# Tuning an antibody Fv against an EF-hand domain-containing protein

A glutamate sits midway along the helical surface this antibody covers, with more acidic residues, leucines and arginines around it. It belongs to our target, an EF-hand domain-containing protein from Planctomycetia. Every structure and every change in binding here is computed, not measured.

Target sequence: MTTLAAPTTWVESIGALRLPSRSDRRLRELMDRNNEGRLSPDEREELESLVELSESMSLVRAEALRLLGRSPQ

Starting Fv: VH: QVQLVQSGAEVKKPGSSVKVSCKASGDNFITLVISWVRQAPGQGLEWMGGIKGYSGTPNYAPKFQDTVTITADKSTNTVYMEMRSLRSEDTAVYYCASWSFMQEPPLALYPWGQGTLVTVSS VL: QSALTQPASVSGSPGQSITISCTGTSSDVVGFGFVSWYQQHPGKAPKLMIFDDSKRPSGVSNRFSGSKSGNTASLTISGLQVEDEADYYCSSLIISELRYVFGGGTKLTVL

The predicted pose of the binder on its target:
Amino acid sequence: MTTLAAPTTWVESIGALRLPSRSDRRLRELMDRNNEGRLSPDEREELESLVELSESMSLVRAEALRLLGRSPQ
Amino acid sequence: QVQLVQSGAEVKKPGSSVKVSCKASGDNFITLVISWVRQAPGQGLEWMGGIKGYSGTPNYAPKFQDTVTITADKSTNTVYMEMRSLRSEDTAVYYCASWSFMQEPPLALYPWGQGTLVTVSS
Amino acid sequence: QSALTQPASVSGSPGQSITISCTGTSSDVVGFGFVSWYQQHPGKAPKLMIFDDSKRPSGVSNRFSGSKSGNTASLTISGLQVEDEADYYCSSLIISELRYVFGGGTKLTVL
């Protein structure tokens, strides 16, 4: 498999990635509407996109944390 | 606080198929990844595949790719695992279990369904 | 053919401490980390005991501890009790493939 070398500080910055506060608030609002059965079709699409983004960021963040603290051999 | 409730035990003949359901109750099924894990009698846990709640996109362990279909019904918060061309060695308890990047505990299989016994015999 | 190797069995007496190991089987088992441990009593679903290598979920006794060093994770149970007799499985999440791998399981006998 192909690997790249990266500066430790860059990996640390990846481990600190978070959704911007407005996006995070919007995600929570849509999740609340979903739990209450009040999503429109457009809001459902928006919610699904934000969940996908949040998952992708969490995966990248998790791998950065593994590299910094749980992985070398 | 997600809870997973599975459909009841099944007795099947070789060559037939089975479809096991896993209903998630509680908040925000859309954030979950539901995994299927089987355990043959006296044997260990074996991950079969999973499905993302938000997209309905499944993935499979190579061993099960040709015989298993995992689907989701977002309207009922229910995931299905269908296994085709059953053989006697497919006799096992089939569990669903969830994990999420957005809920605690993250990245761990929690909670687990109660398990569904599928018996394949003539 | 588990990618994670556990001893088949371990035994101890009430009050003792025991350790169960979980080892990645090759240096290219990508993504060994985010280790979880599950306890399974006969006829029951697995119960999460340890996640993220060493964290305990709410409601799990502090007699259970997890650690990881290099390619080996360990579950330690102190103050063994008869009810700790069960099967124990380690798992690791392979992030790049979004799949779990399980160890072969360890039967703990309390004598």

Numbering runs sequentially along each chain. Binder residues are marked HC (heavy chain) or LC (light chain), and unmarked residues are the target's. Each mutant is built on and compared with the incumbent, the best design so far.

## 1. LC Phe34 to Glu and LC Ile95 to Arg

The predicted outcome of these two swaps is a less stable complex. LC Phe34 lies against Ala62, Arg66 and Arg70, while a glutamate there finds no lasting partner, despite the arginines. At LC 95, arginine keeps Ala62 but gives up Leu59. Lost nonpolar contact is the likely cost, though I can't divide it between the swaps.

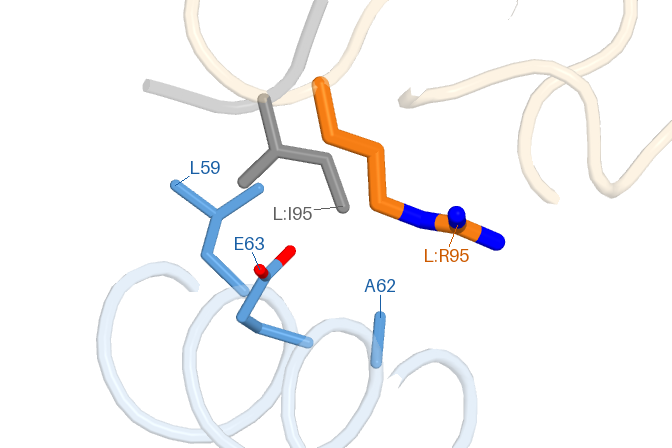
LC Ile95 to Arg near Leu59, Ala62 and Glu63, with the old side chain gray, the new one orange and target residues blue. These views use one predicted model apiece and draw its polar contacts as dashes; the text goes by what most predictions agree on, which may be fewer bonds.

## 2. HC Gly53 to Ser

If I had to sum up this swap's predicted effect in a word, it'd be neutral. Neither glycine nor serine at this CDR-H2 position holds a contact with the target, and the incumbent stays.

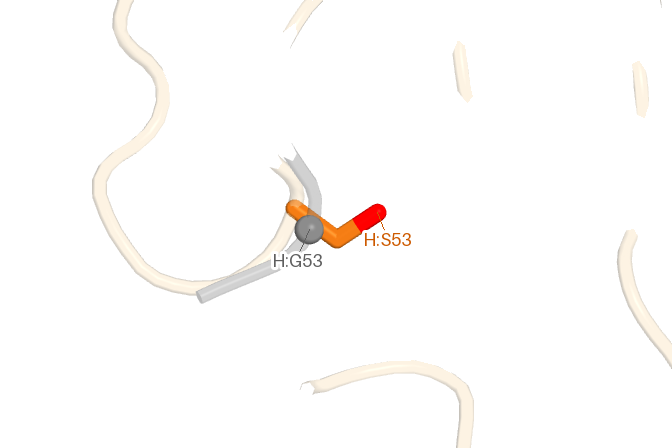
HC Gly53 to Ser, with no target residue close enough to draw.

## 3. HC Tyr54 to Glu and LC Asp53 to Gln

With these swaps installed, the binder is predicted to be far inferior. The mutant can't be placed reliably on the target, so only the old contacts can guide us. HC Tyr54 covers Val51, Glu52 and Glu55 and hydrogen-bonds to Glu55, whereas LC Asp53 only grazes Arg70. I suspect the trouble is trading that ring for a negative charge among glutamates, but the pair doesn't prove it.

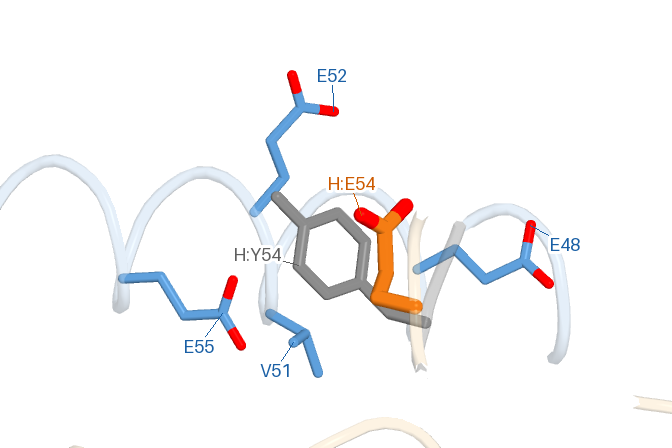
HC Tyr54 to Glu, shown with Glu48, Val51, Glu52 and Glu55.

## 4. HC Ile30 to Arg and HC Phe101 to Leu

This variant is expected to lose affinity. At HC 30, arginine forms a salt bridge with Glu48, but drops the isoleucine's contact with Leu47 and brings its charge near Arg44. HC Phe101 spans Glu55, Ser58 and Leu59, while leucine touches Val51 and Glu55. HC Asn28 also loses its backbone hydrogen bond to Asn35. The new salt bridge apparently can't pay for all that.

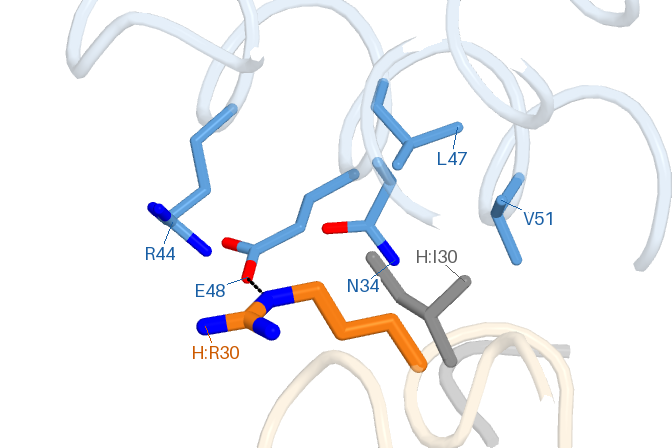
HC Ile30 to Arg, shown with Asn34, Arg44, Leu47, Glu48 and Val51.

## 5. LC Ser27 to Glu

Next is LC Ser27 to Glu, and predicted affinity is maintained. Neither residue at this CDR-L1 position engages the target, so the added charge seems to have nothing to work with. The incumbent stays.

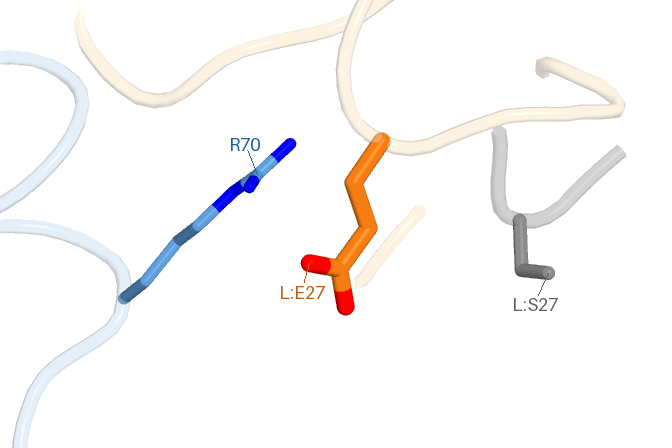
LC Ser27 to Glu with Arg70, the old binder overlaid on the new pose.

## 6. HC Asp27 to Thr

This swap leaves the modelled complex about as stable as before. HC Asp27 rests against Asn35, which threonine only brushes, and the backbone hydrogen bond from HC Asn28 to Asn35 goes too. This edge of the interface seems to tolerate some loosening, but the swap isn't kept.

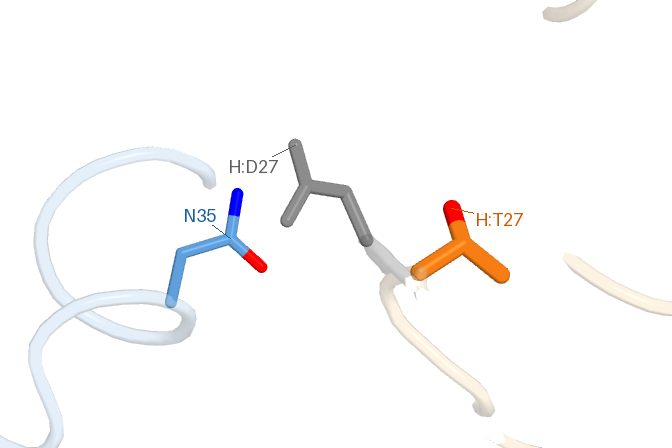
HC Asp27 to Thr beside Asn35.

## 7. LC Phe34 to Ser

In a word, the prediction for this swap is worse. Serine holds none of the ring's contacts with Ala62, Arg66 and Arg70, and LC Ile95 slips off Leu59 as well. As a lone swap, it points to the ring itself. Arginine side chains offer flat and aliphatic surfaces that suit an aromatic partner, and serine is probably too short to reach them.

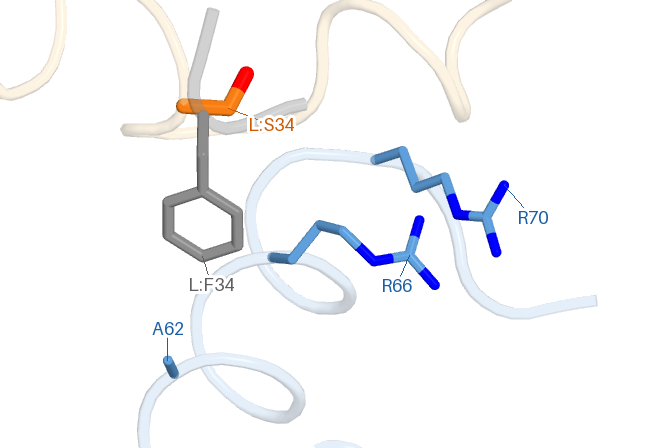
LC Phe34 to Ser, shown with Ala62, Arg66 and Arg70.

## 8. LC Ser96 to Leu and LC Leu98 to Glu

With this CDR-L3 pair installed, the binder is predicted to be superior. Leucine at LC 96 reaches Glu63, where serine had no partner, and glutamate at LC 98 keeps the contact with Leu59. LC Ile95 adds Arg66, and HC Leu107 picks up Pro72.

On the other side, HC Lys52 loses its salt bridge to Glu55, and HC Tyr54 its hydrogen bond. Broader packing may outweigh those losses, though neither swap can claim the credit alone. Both go into the new incumbent.

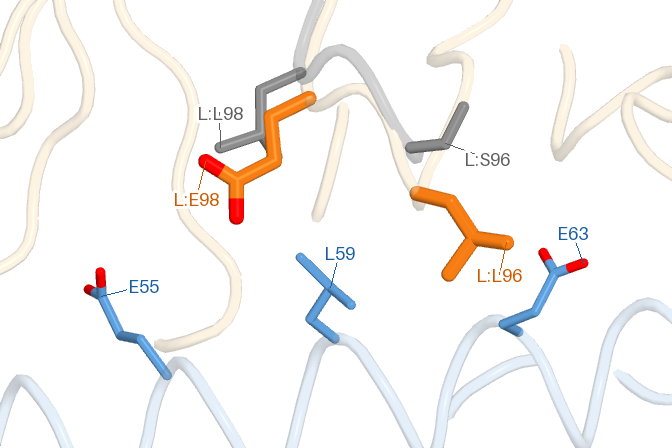
LC Leu98 to Glu and LC Ser96 to Leu, shown with Glu55, Leu59 and Glu63.

## 9. LC Ile95 to Leu

This variant is expected to give up affinity. Leucine retains Leu59, Ala62 and Glu63 but misses Arg66. HC Met102 also leaves Ser54, while HC Phe101 gains Glu55. The two side chains are isomers, so shape is the likely issue, with isoleucine's beta branch fitting this stretch of helix better.

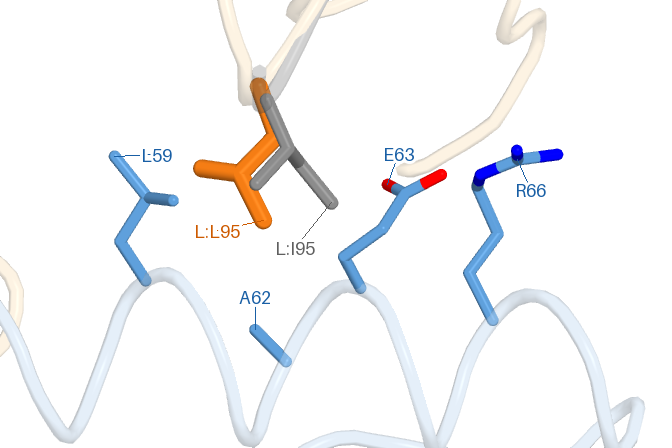
LC Ile95 to Leu, shown with Leu59, Ala62, Glu63 and Arg66.

## 10. HC Trp99 to Arg and HC Pro106 to Ala

With these two CDR-H3 swaps, predicted affinity improves. HC Trp99 has no stable hold on the target, but arginine forms a salt bridge with Glu55. HC Lys52 and HC Tyr54 recover their bonds to that same glutamate, while HC Phe101 leaves Ser58 and Leu59 and HC Met102 leaves Ser54.

Surrounding the carboxylate with positive charges and donors is the appealing explanation. Still, HC 106, which contacts the target in neither form, could help by changing the loop's flexibility. Both swaps carry forward.

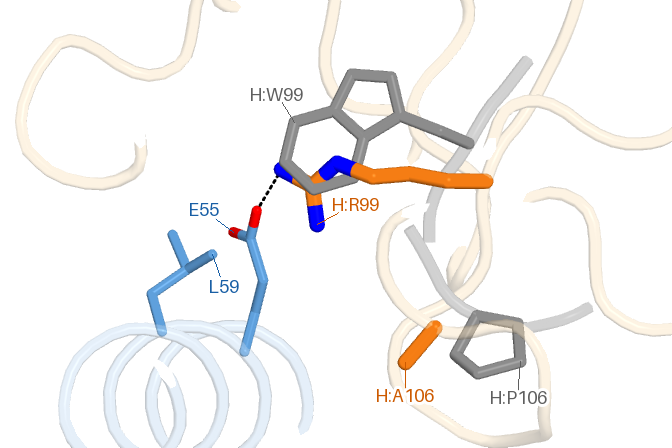
HC Trp99 to Arg and HC Pro106 to Ala, shown with Glu55 and Leu59.

## 11. LC Glu97 to Gln

The computed outcome of this swap is an essentially unchanged complex. Although its CDR-L3 neighbors touch the target, LC 97 has no regular partner as either acid or amide, so its charge seems unimportant. The incumbent stays.

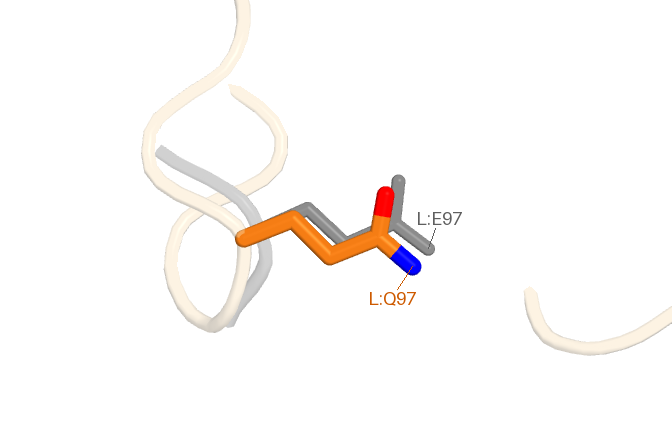
LC Glu97 to Gln, with no target residue near enough to show.

## 12. LC Phe34 to Asn

My one-word summary of the prediction here is worse. In the incumbent, LC Phe34 nestles among Leu65, Arg66, Arg70 and Pro72, and asparagine keeps none of them. HC Leu107 loses Ala62 too, although HC Ile30 gains Val51. As with glutamate and serine, a smaller polar side chain seems unable to replace the ring's surface.

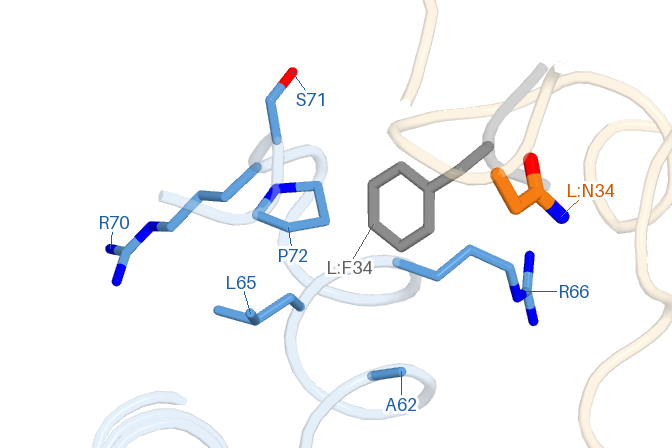
LC Phe34 to Asn, shown with Ala62, Leu65, Arg66, Arg70, Ser71 and Pro72.

## 13. HC Tyr54 to Lys and LC Glu98 to Ile

With these swaps in place, we get a weaker predicted binder. Lysine at HC 54 touches Glu48 and Val51 and forms a salt bridge with Glu52, but abandons Glu55 and the tyrosine's hydrogen bond. Isoleucine at LC 98 keeps Leu59 and removes a negative charge near Glu55.

Both look sensible electrostatically, so charge matching alone doesn't account for the result. Losing the tyrosine is my guess, since both mutants that replace it suffer, but each also carries a second swap.

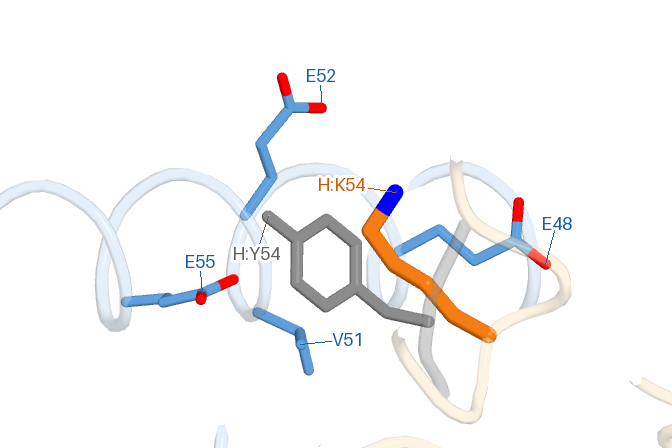
HC Tyr54 to Lys, shown with Glu48, Val51, Glu52 and Glu55.

## 14. HC Gly53 to Ser

On the current incumbent, this variant is predicted to gain affinity. Serine still makes no direct contact, but HC Thr31 gains Val51, HC Val33 gains Glu55, and HC Phe101 takes over Leu27 from HC Met102. HC Lys52 keeps its salt bridge to Glu55 with less packing, and LC Phe34 loses Arg70.

The same swap is neutral in mutant 2, and the contacts don't really explain the difference. Serine may restrict the CDR-H2 backbone in a way that helps only alongside the intervening swaps. It joins the incumbent.

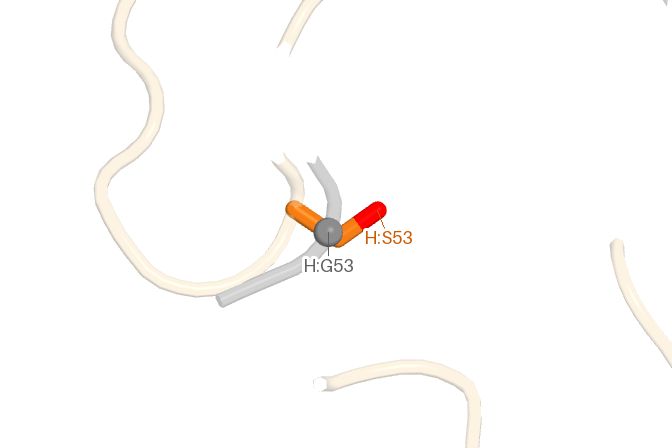
HC Gly53 to Ser, with no target residue within drawing range.

## 15. HC Phe101 to Ile and LC Gly31 to Tyr

For this pair, predicted affinity worsens. HC Phe101 reaches Leu27, Val51, Ser54 and Glu55, while isoleucine keeps only Ser54 and Glu55. HC Met102 returns to Leu27, but the new HC Thr31 and HC Val33 contacts disappear. At LC 31, glycine skims Arg66, and the much larger tyrosine merely skims Met1 and Arg66. A smaller side chain at HC 101 may underfill the site, as in mutant 4, though neither mutant isolates it.

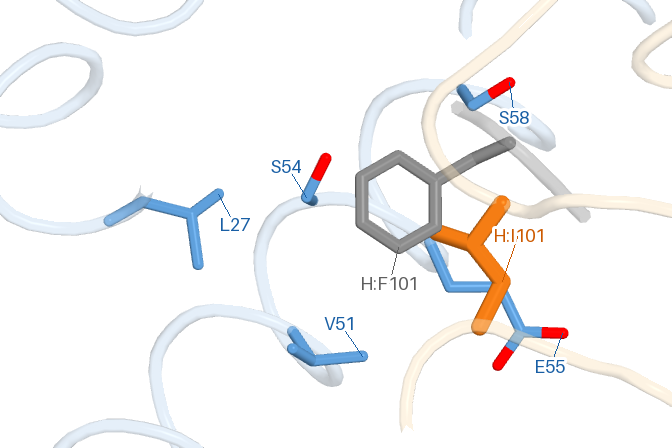
HC Phe101 to Ile, shown with Leu27, Val51, Ser54, Glu55 and Ser58.

## What this target wants

The best design is mutant 14, which is predicted to bind far better than the start. It carries HC Ser53, HC Arg99, HC Ala106, LC Leu96 and LC Glu98.

Final Fv: VH: QVQLVQSGAEVKKPGSSVKVSCKASGDNFITLVISWVRQAPGQGLEWMGGIKSYSGTPNYAPKFQDTVTITADKSTNTVYMEMRSLRSEDTAVYYCASRSFMQEPALALYPWGQGTLVTVSS VL: QSALTQPASVSGSPGQSITISCTGTSSDVVGFGFVSWYQQHPGKAPKLMIFDDSKRPSGVSNRFSGSKSGNTASLTISGLQVEDEADYYCSSLIILEERYVFGGGTKLTVL

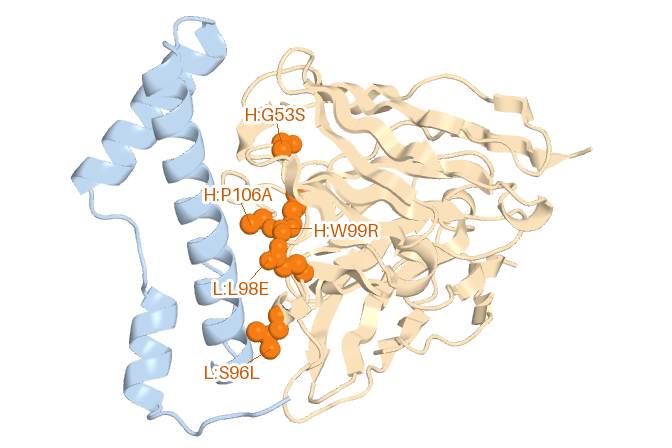
The whole final complex, with the target pale blue, the binder pale orange and side chains that differ from the start as orange spheres.

The predictions favor surrounding Glu55 with positive charges at HC 52 and HC 99 and a hydrogen-bonding tyrosine at HC 54. Beside these, they favor phenylalanine at HC 101 over Leu27 and Val51, and isoleucine at HC 30 against Met31 and Leu47. The support for all of these comes from contacts and paired swaps.

Single swaps make a firmer case in the light chain: an aromatic ring at LC 34 against Leu65, Arg66 and Pro72, and isoleucine at LC 95 against Leu59 and Ala62. Leucine at LC 96 extends that surface to Glu63, and serine at HC 53 helps in the final background.

Avoid polar replacements at LC 34, an acid at HC 54, and trading broad packing for a lone salt bridge. The swaps tried at HC 27, LC 27 and LC 97 make little predicted difference.